# Side-chain swaps in a minibinder against a Pediococcus PTS EIIA protein

A phenylalanine beside a pair of loop glycines marked the binding site on the target, a PTS EIIA type-4 domain-containing protein from Pediococcus. The helix bearing it also presented two lysines and a valine, and led into a loop containing an arginine. All structures and outcomes here were computed rather than measured, and real binding may differ.

Target sequence: MTKIKTIITGHGNFANGIKSSLLLLASLPENYYFVDFEESMSPDQLSETFEQILQPNEEFVFFTDLLGGTPFKEAAKLSVNNRKVEVVTGCNLGALLETIYNSYENVSDYANDLIKISKQGTQLLKLDSSPIQPEDNTEFDDGI

Starting binder sequence: QNLRSAQSGLLAGLQMVRIAVDKMEKMGVSPEDIREIADELVDAVFDFFDKAAEEERRRRRRRQ

Backbone model:
């Protein structure tokens, strides 16, 4: 079923690197696209690649590497003219893995879930915690 | 302004472009003309963001 298309895009080999990791860890659906903005490529050529993927009346989420970079800019140009196109930045493997088998009713729900999972997936491993002391409630500083 | 303020300005600017697109559509402007104008507006928003980010980087290289 052709539902929401996901376009992973970034500088250099970012998208292909993400694709490599996804293929190792999951079965990649047909509705995922990987587009690298390479040094030899102009922004117009990048935009033409995006437009070849986009079809009228289809729903898309761009997941770009960086806020404000060229992939984000070209995606934003498409999004301001099309309410079925959403743009999310800070593309990361964790958000993709958590959503790759999910179904979404619309682009907004998908884009918001990518943001939510991305934020939840960035954590500091906290190993130094002290339990509240009554004596029988002791916590370890190290994990096992 | 710092980098975080410049990024917020970028996002707000893009929202304003979407509003302009909506207005032009209601006025019956052709899709081709809307796209051309919107592309120019997005370029202008990014030019402002790029200048703000460059100024912040130069401030960081100088003494505090």
């Amino acid at each position: 079923m052709t539902k929401i298309k996901t376009i992973i895009t970034g500088h250099g080999n970012f998208a292909n690197g993400i694709k490599s990791s996804l293929l190792l860890l999951a079965s990649l659906p047909e509705n995922y696209y990987f587009v690298d903005f390479e040094e030899s490529m102009s922004p117009d050529q990048l935009s033409e690649t995006f437009e070849q993927i986009l079809q009228p009346n289809e729903e898309f989420v761009f997941f770009t590497d960086l806020l404000g970079g060229t992939p984000f800019k070209e995606a934003a140009k498409l999004s301001v003219n099309n309410r079925k196109v959403e743009v999310v930045t800070g593309c990361n493997l964790g958000a993709l893995l958590e959503t790759i088998y999910n179904s979404y009713e619309n682009v907004s729900d998908y884009a918001n879930d990518l943001i939510k999972i991305s934020k939840q997936g960035t954590q500091l491993l906290k190993l130094d915690s002290s339990p509240i002391q009554p004596e029988d409630n002791t916590e370890f500083d190290d994990g096992i | 302004q710092n980098l975080r303020s410049a990024q917020s300005g970028l996002l707000a600017g893009l929202q304003m472009v979407r509003i302009a697109v909506d207005k032009m559509e209601k006025m019956g402007v052709s899709p081709e003309d809307i796209r051309e104008i919107a592309d120019e507006l997005v370029d202008a928003v990014f030019d402002f963001f790029d200048k703000a980010a460059e100024e912040e980087r130069r401030r960081r290289r100088r003494r505090q």

The 64-residue binder met the site with two helices. On the first, Gln7, Leu14 and Val17 rested against target Leu67, Phe72 and Val80, respectively. Binder Arg18 hydrogen-bonded to the backbone of target Ser79 and Val80, and binder Asp22 paired with target Arg83. On the second helix, Val42 lay against target Lys77, and Phe46 against target Gly68, Phe72 and Lys73. Salt bridges joined binder Arg35 to target Glu51, and binder Asp43 to both lysines.

Each round applied one or two swaps to the incumbent, the best binder design so far.

## Round 1: Arg18→Val/Ala38→Leu

Once Arg18→Val/Ala38→Leu was introduced, predicted binding became far weaker. Arg18 had supplied hydrogen bonds that a valine side chain cannot make, while Ala38 had only grazed target Val80 and Asn81. The variant could not be placed reliably on the target, so lost bonds and added bulk both remained possible causes. The starting design was retained.

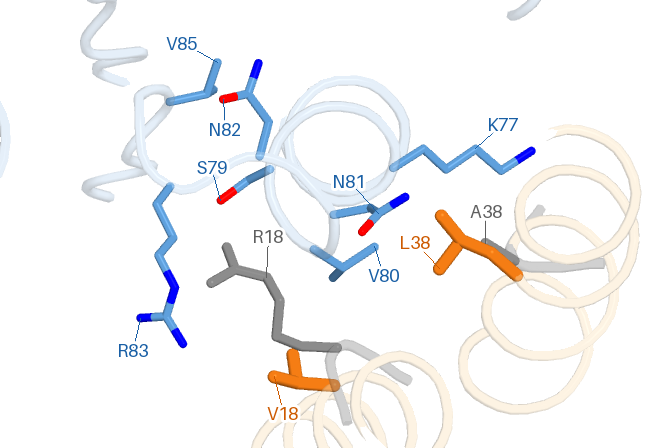
Arg18→Val/Ala38→Leu near target Ser79, Val80, Asn81 and Arg83, with old side chains in gray, new ones in orange and target residues in blue. Only one of the repeated predictions is pictured each time, with dashes for its possible hydrogen bonds; the description keeps to bonds found in a majority of the models.

## Round 2: Ala38→Tyr/Asp39→Gln

For Ala38→Tyr/Asp39→Gln, the computed consequence was poorer binding. Tyr38 settled against target Val80 and Asn81, but Gln39 gave up the aspartate's marginal contact with target Lys77. Binder Leu10 and Phe49 gained contacts, while binder Arg35 lost its salt bridge. Bulk at position 38 or the loss of a negative charge near the lysine may have outweighed the extra packing, and the pair was dropped.

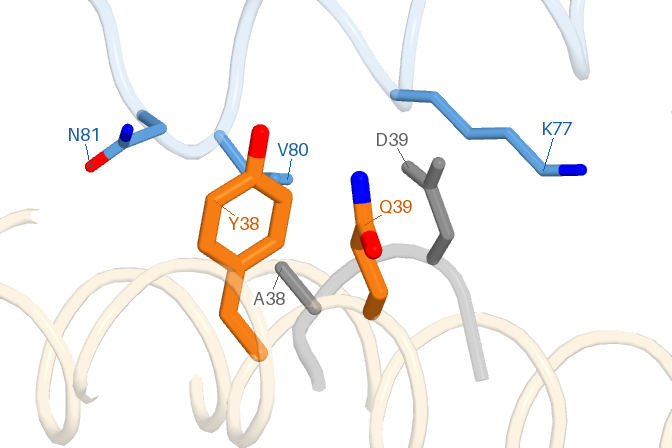
Ala38→Tyr/Asp39→Gln with target Lys77, Val80 and Asn81.

## Round 3: Phe49→Tyr

Modelling of Phe49→Tyr against the target placed it above the incumbent. The phenylalanine had made no lasting contact, whereas the tyrosine lay against target Gly68. Glycine leaves its backbone accessible, which may have suited the longer, more polar aromatic side chain. Binder Leu10 also engaged target Phe72, although the bridge from binder Arg35 to target Glu51 was lost. This design became the incumbent.

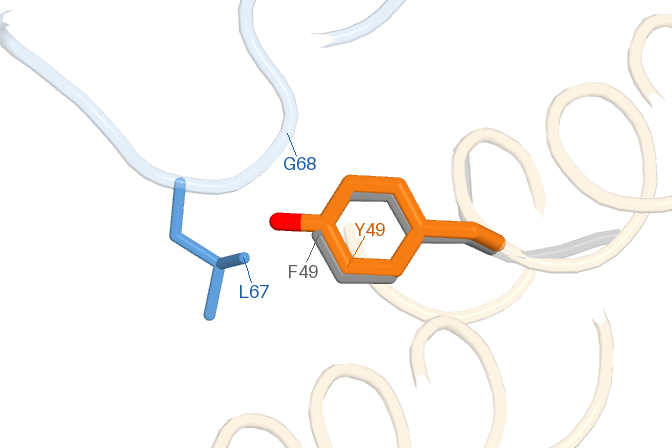
Phe49→Tyr beside target Leu67 and Gly68.

## Round 4: Leu10→Val/Arg18→Trp

With Leu10→Val/Arg18→Trp in place, the design was expected to bind far more weakly. The shorter Val10 scarcely reached target Phe72. Trp18 still lay against target Val80 and Arg83 but made none of the arginine's backbone hydrogen bonds, and binder Tyr49 left target Gly68. Both ends of the interface had suffered, so neither swap could be blamed alone, and neither was kept.

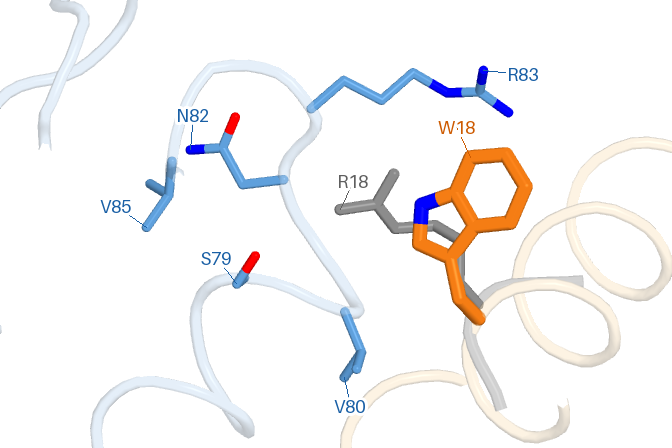
Arg18→Trp with target Ser79, Val80 and Arg83.

## Round 5: Arg18→Asp

The predicted effect of Arg18→Asp was that binding worsened. Aspartate replaced a like-charge approach to target Arg83 with a salt bridge. However, the arginine's packing and its hydrogen bonds to the backbone of target Ser79 and Val80 disappeared, as did a contact between binder Leu14 and target Ala76. Donating hydrogen bonds at the end of the target helix was apparently worth more than matching the nearby charge. Arg18 stayed.

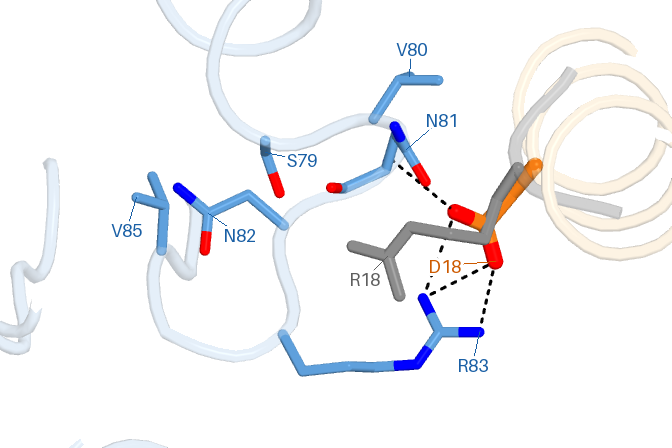
Arg18→Asp with target Ser79, Val80, Asn81 and Arg83.

## Round 6: Leu10→Ala/Asp43→Trp

The computation put Leu10→Ala/Asp43→Trp far below the incumbent. Neither new residue held a contact, so the packing of position 10 on target Phe72 and the salt bridges from position 43 to target Lys73 and Lys77 were lost together. Binder Phe46 and Tyr49 also left target Gly68. New salt bridges from binder Arg35 and Asp50 evidently did not compensate, and the variant was set aside.

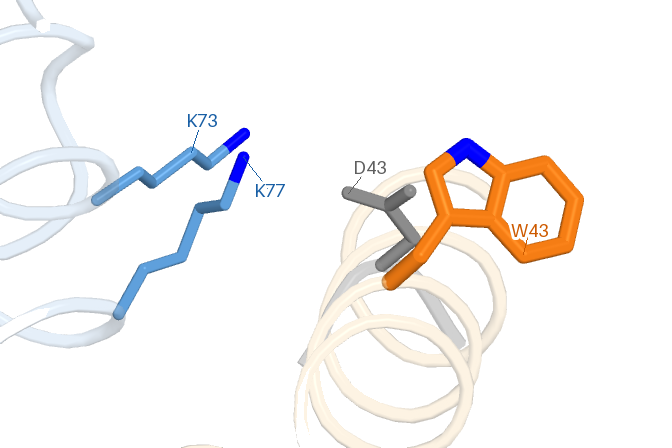
Asp43→Trp with target Lys73 and Lys77.

## Round 7: Asp22→Trp/Ala38→Phe

Once Asp22→Trp/Ala38→Phe was introduced, modelled affinity fell steeply. Trp22 touched target Arg83 but could not replace the salt bridge, and Phe38 pressed against target Val80 and Asn81. Binder Arg18 lost its bond to target Ser79, and binder Asp50 took over from Asp43 in pairing with target Lys73. The two large rings may have displaced neighboring polar contacts. The incumbent stood.

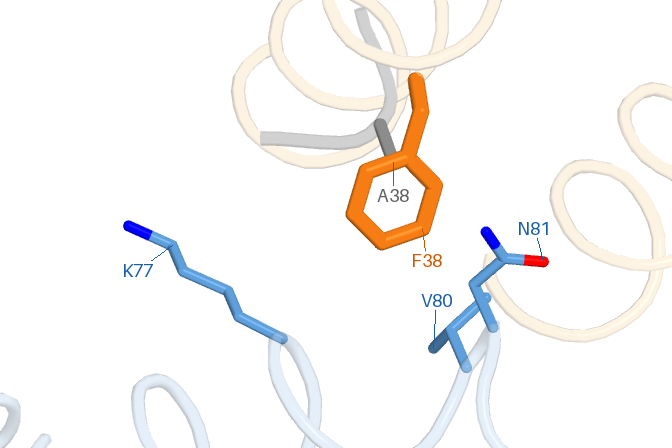
Ala38→Phe with target Lys77, Val80 and Asn81.

## Round 8: Asp39→Tyr

In the case of Asp39→Tyr, predicted binding worsened greatly. The aspartate had only brushed target Lys77, yet its replacement left no dependable model of the complex. A large ring might not fit there, but no contacts were available to confirm that reading. The swap was discarded.

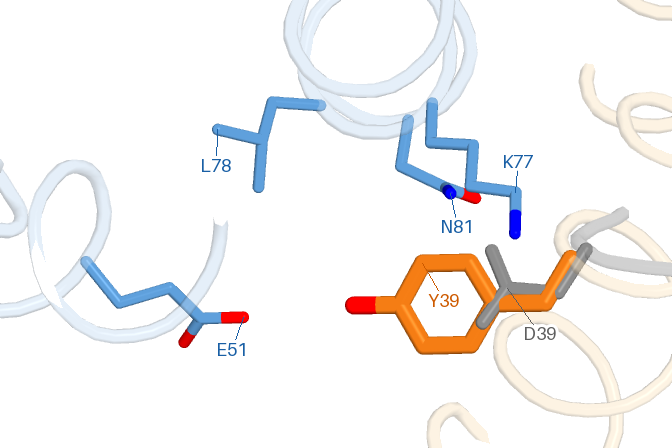
Asp39→Tyr laid onto the earlier design's pose, with target Glu51, Lys77, Leu78 and Asn81.

## Round 9: Val29→Met/Asp39→Asn

Modelling placed Val29→Met/Asp39→Asn about level with the incumbent. Position 29, in a binder loop, had no persistent contact with either side chain. Asn39 rested against target Lys77, suggesting that a neutral residue of similar size could stand in for the aspartate. Neither swap was carried forward.

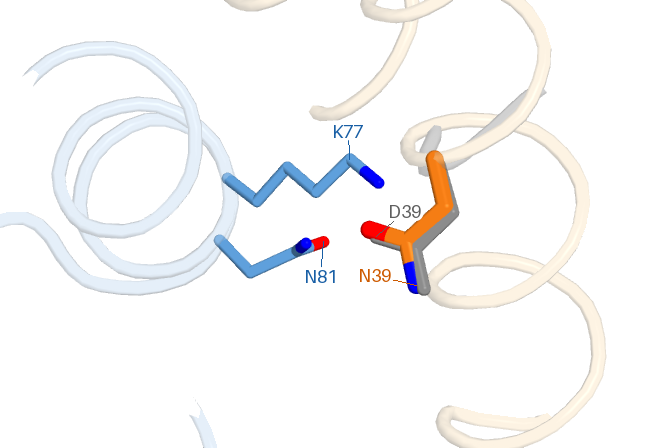
Asp39→Asn with target Lys77 and Asn81.

## Round 10: Asp39→Glu/Phe46→Glu

With Asp39→Glu/Phe46→Glu, the design became a far weaker binder in the prediction. Glu39 found no stable partner, and Glu46 kept target Lys73 but lost Gly68 and Phe72. Binder Arg18 shifted its bonding toward target Val85 and Glu86, while binder Asp43 lost its bridge to target Lys73. A charge on the nonpolar patch may have moved the binder, although the two swaps were not separated. Both were dropped.

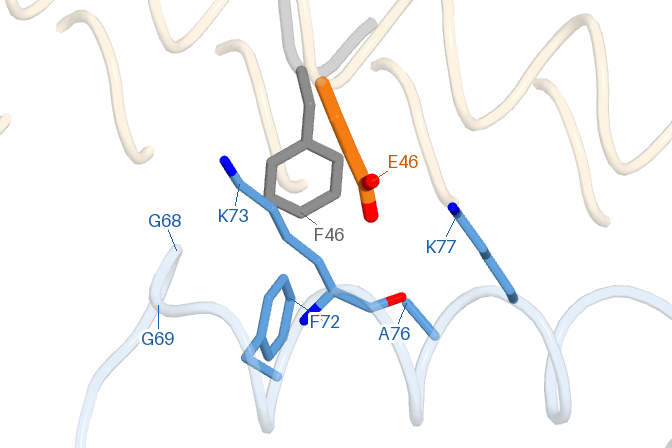
Phe46→Glu with target Gly68, Phe72, Lys73 and Lys77.

## Round 11: Ala38→Ser/Asp50→Arg

The computed consequence of Ala38→Ser/Asp50→Arg was that binding improved. Serine turned the alanine's glancing contact into a hydrogen bond with target Asn81 while adding little bulk, and binder Arg35 regained its bridge to target Glu51. Arg50 replaced an unengaged aspartate and sat near target Lys73, a like-charge approach that did not explain the gain. The hydrogen bond was a plausible contributor, but neither swap was tested alone. Both entered the new incumbent.

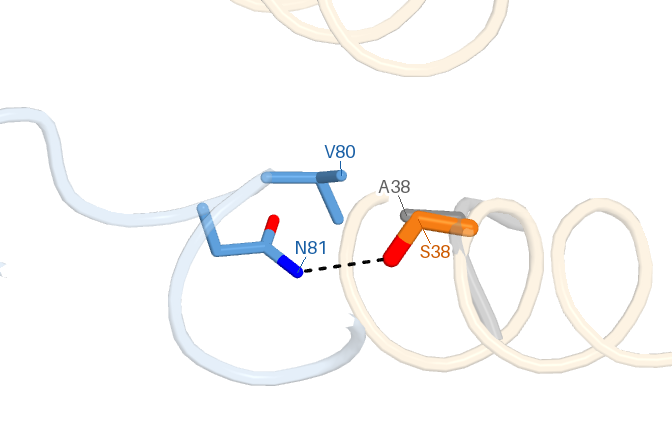
Ala38→Ser with target Val80 and Asn81.

## Round 12: Phe46→Val/Glu56→Tyr

The prediction for Phe46→Val/Glu56→Tyr roughly matched that for the incumbent. Val46 kept target Gly68 and Lys73 but no longer reached Phe72, and position 56 remained outside the interface. Binder Leu14 left target Ala76, while binder Leu10, Val21 and Val42 picked up target Leu67, Asn81 and Val80, respectively. This redistributed packing may have offset the missing ring. The incumbent was unchanged.

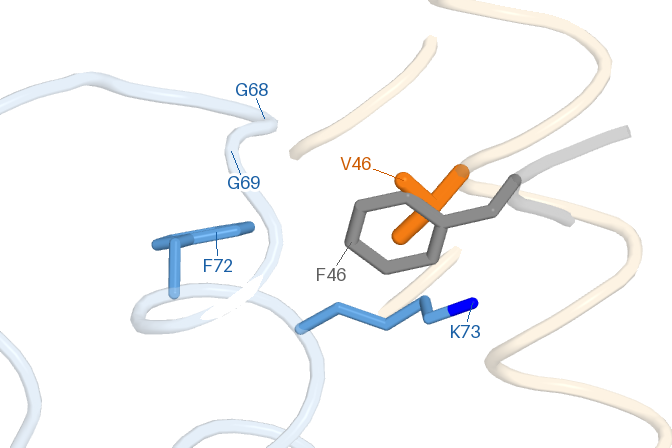
Phe46→Val with target Gly68, Gly69, Phe72 and Lys73.

## Round 13: Asp39→Asn/Phe46→Val

Once Asp39→Asn/Phe46→Val was introduced, expected binding was neither clearly tighter nor weaker. Asn39 lay against target Lys77, as the aspartate did in this incumbent. Val46 again lost target Phe72, and binder Leu10 and Val42 again gained packing. The bridge from binder Arg35 to target Glu51 disappeared without an evident net cost. The pair was not adopted.

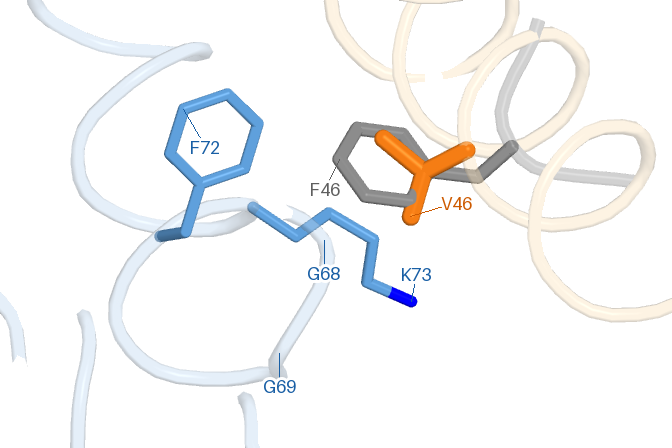
Phe46→Val beside target Gly68, Gly69, Phe72 and Lys73.

## Round 14: Arg4→Glu

For Arg4→Glu, predicted binding held about steady. Neither side chain engaged the target from this loop near the binder's N-terminus, which probably explained why reversing the charge mattered so little. Arg4 was retained.

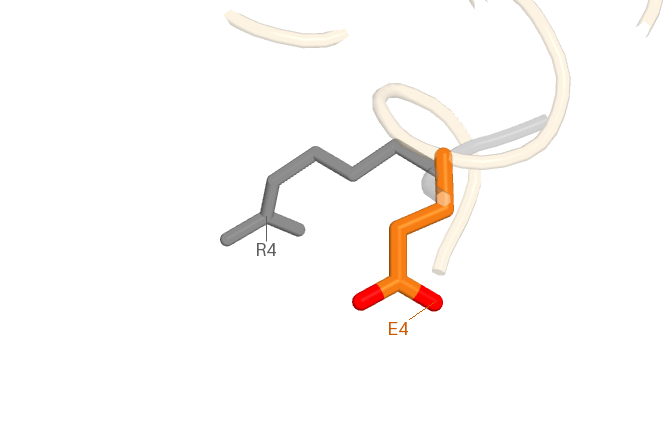
Arg4→Glu, with no target residue close enough to be drawn.

## Round 15: Lys23→Arg/Phe46→Val

Modelling of Lys23→Arg/Phe46→Val left it on a par with the incumbent. Position 23, on the binder's first helix, kept its positive charge and still had no target partner. Val46 gave up target Phe72 amid the same repacking as in round 12, which pointed to the shared valine as the source of that rearrangement. Neither swap was kept.

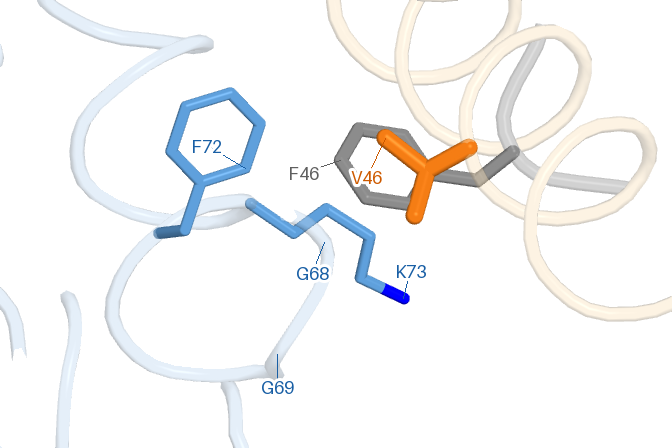
Phe46→Val near target Gly68, Gly69, Phe72 and Lys73.

## Round 16: Arg18→Asp/Val42→Glu

After Arg18→Asp/Val42→Glu, computed binding was far weaker. No trustworthy bound arrangement emerged, so the new contacts were unknown. Asp18 had already proved unfavorable alone on an earlier incumbent, and Glu42 put a charge where valine had packed against target Lys77. That may have added to the penalty, since a lysine's stem is nonpolar despite its charged tip. The variant was rejected.

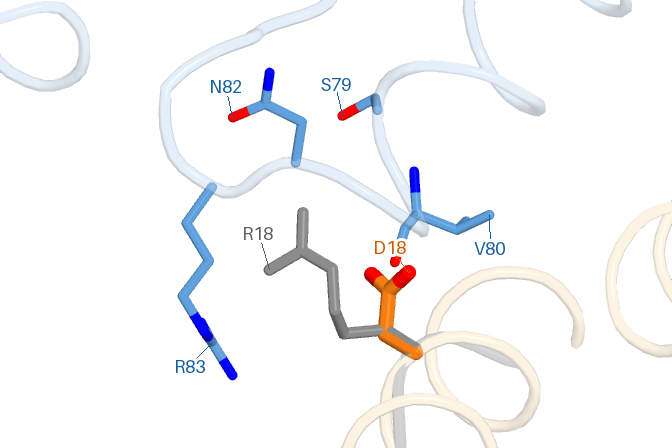
Arg18→Asp laid onto the earlier design's pose, with target Ser79, Val80, Asn82 and Arg83.

## Round 17: Leu10→Phe

The computation placed Leu10→Phe below the incumbent. Leucine had touched only target Phe72, whereas phenylalanine also reached target Leu67 and Gly68. Binder Leu14 lost target Ala76, and binder Arg50 no longer lay near target Lys73. The ring may have nudged the first helix, but the Ala76 contact had also vanished in neutral rounds, so the contacts did not fully explain the decline. Leu10 stayed.

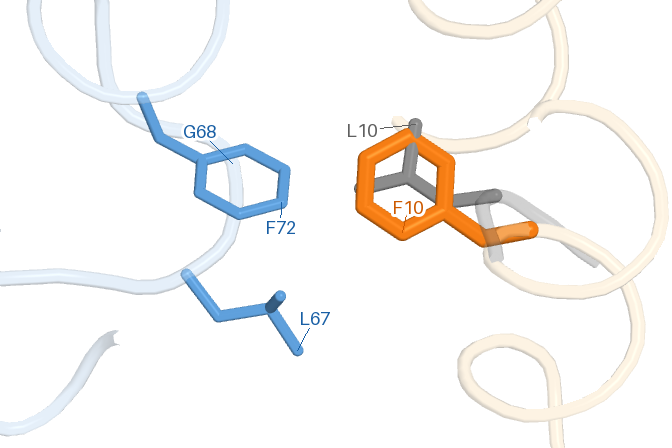
Leu10→Phe with target Leu67, Gly68 and Phe72.

## The resulting design

The best design overall carried Ala38→Ser/Phe49→Tyr/Asp50→Arg. It was predicted to bind far better than the starting design, and its interface was modelled with confidence.

Final binder sequence: QNLRSAQSGLLAGLQMVRIAVDKMEKMGVSPEDIREISDELVDAVFDFYRKAAEEERRRRRRRQ

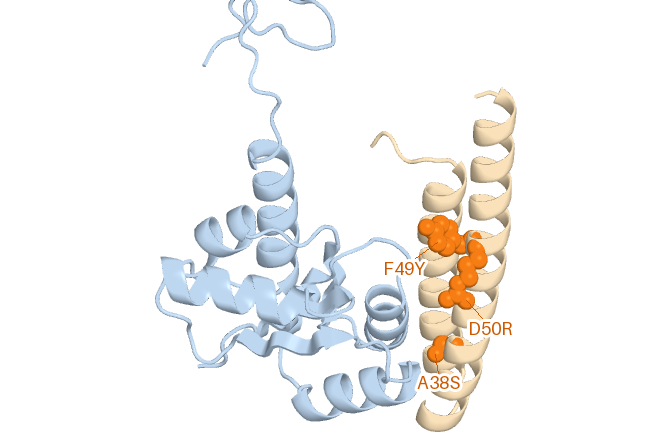
The whole final complex, with the target in pale blue, the binder in pale orange and binder Ser38, Tyr49 and Arg50 as orange spheres.

## What the predictions favored

Around target Phe72 and the glycine loop, the predictions favored closely fitted packing, supplied by binder Leu10, Leu14, Phe46 and Tyr49. Tyrosine at position 49 was the only gain traced to a single swap. Position 10 did best as leucine, although its smaller replacements were tried only in pairs. Position 46 tolerated valine, whereas the variant with glutamate there fared very poorly.

Along the target helix and the following loop, the favored design used binder Arg18 to bond with the backbone, Asp22 to pair with target Arg83, and Asp43 to bridge target Lys73 and Lys77. Binder Val17 and Val42 provided nonpolar packing between these polar contacts. Compact polar side chains appeared to suit the binder positions facing target Asn81 and Lys77: serine at 38, adopted together with Arg50, and aspartate or asparagine at 39.

The predictions argued against replacing Arg18, putting bulky residues at 38 or 39, exchanging the acids at 22 and 43 for tryptophan, or placing glutamate at 42 or 46, although much of this evidence came from paired swaps. An added contact or salt bridge did not by itself ensure tighter predicted binding.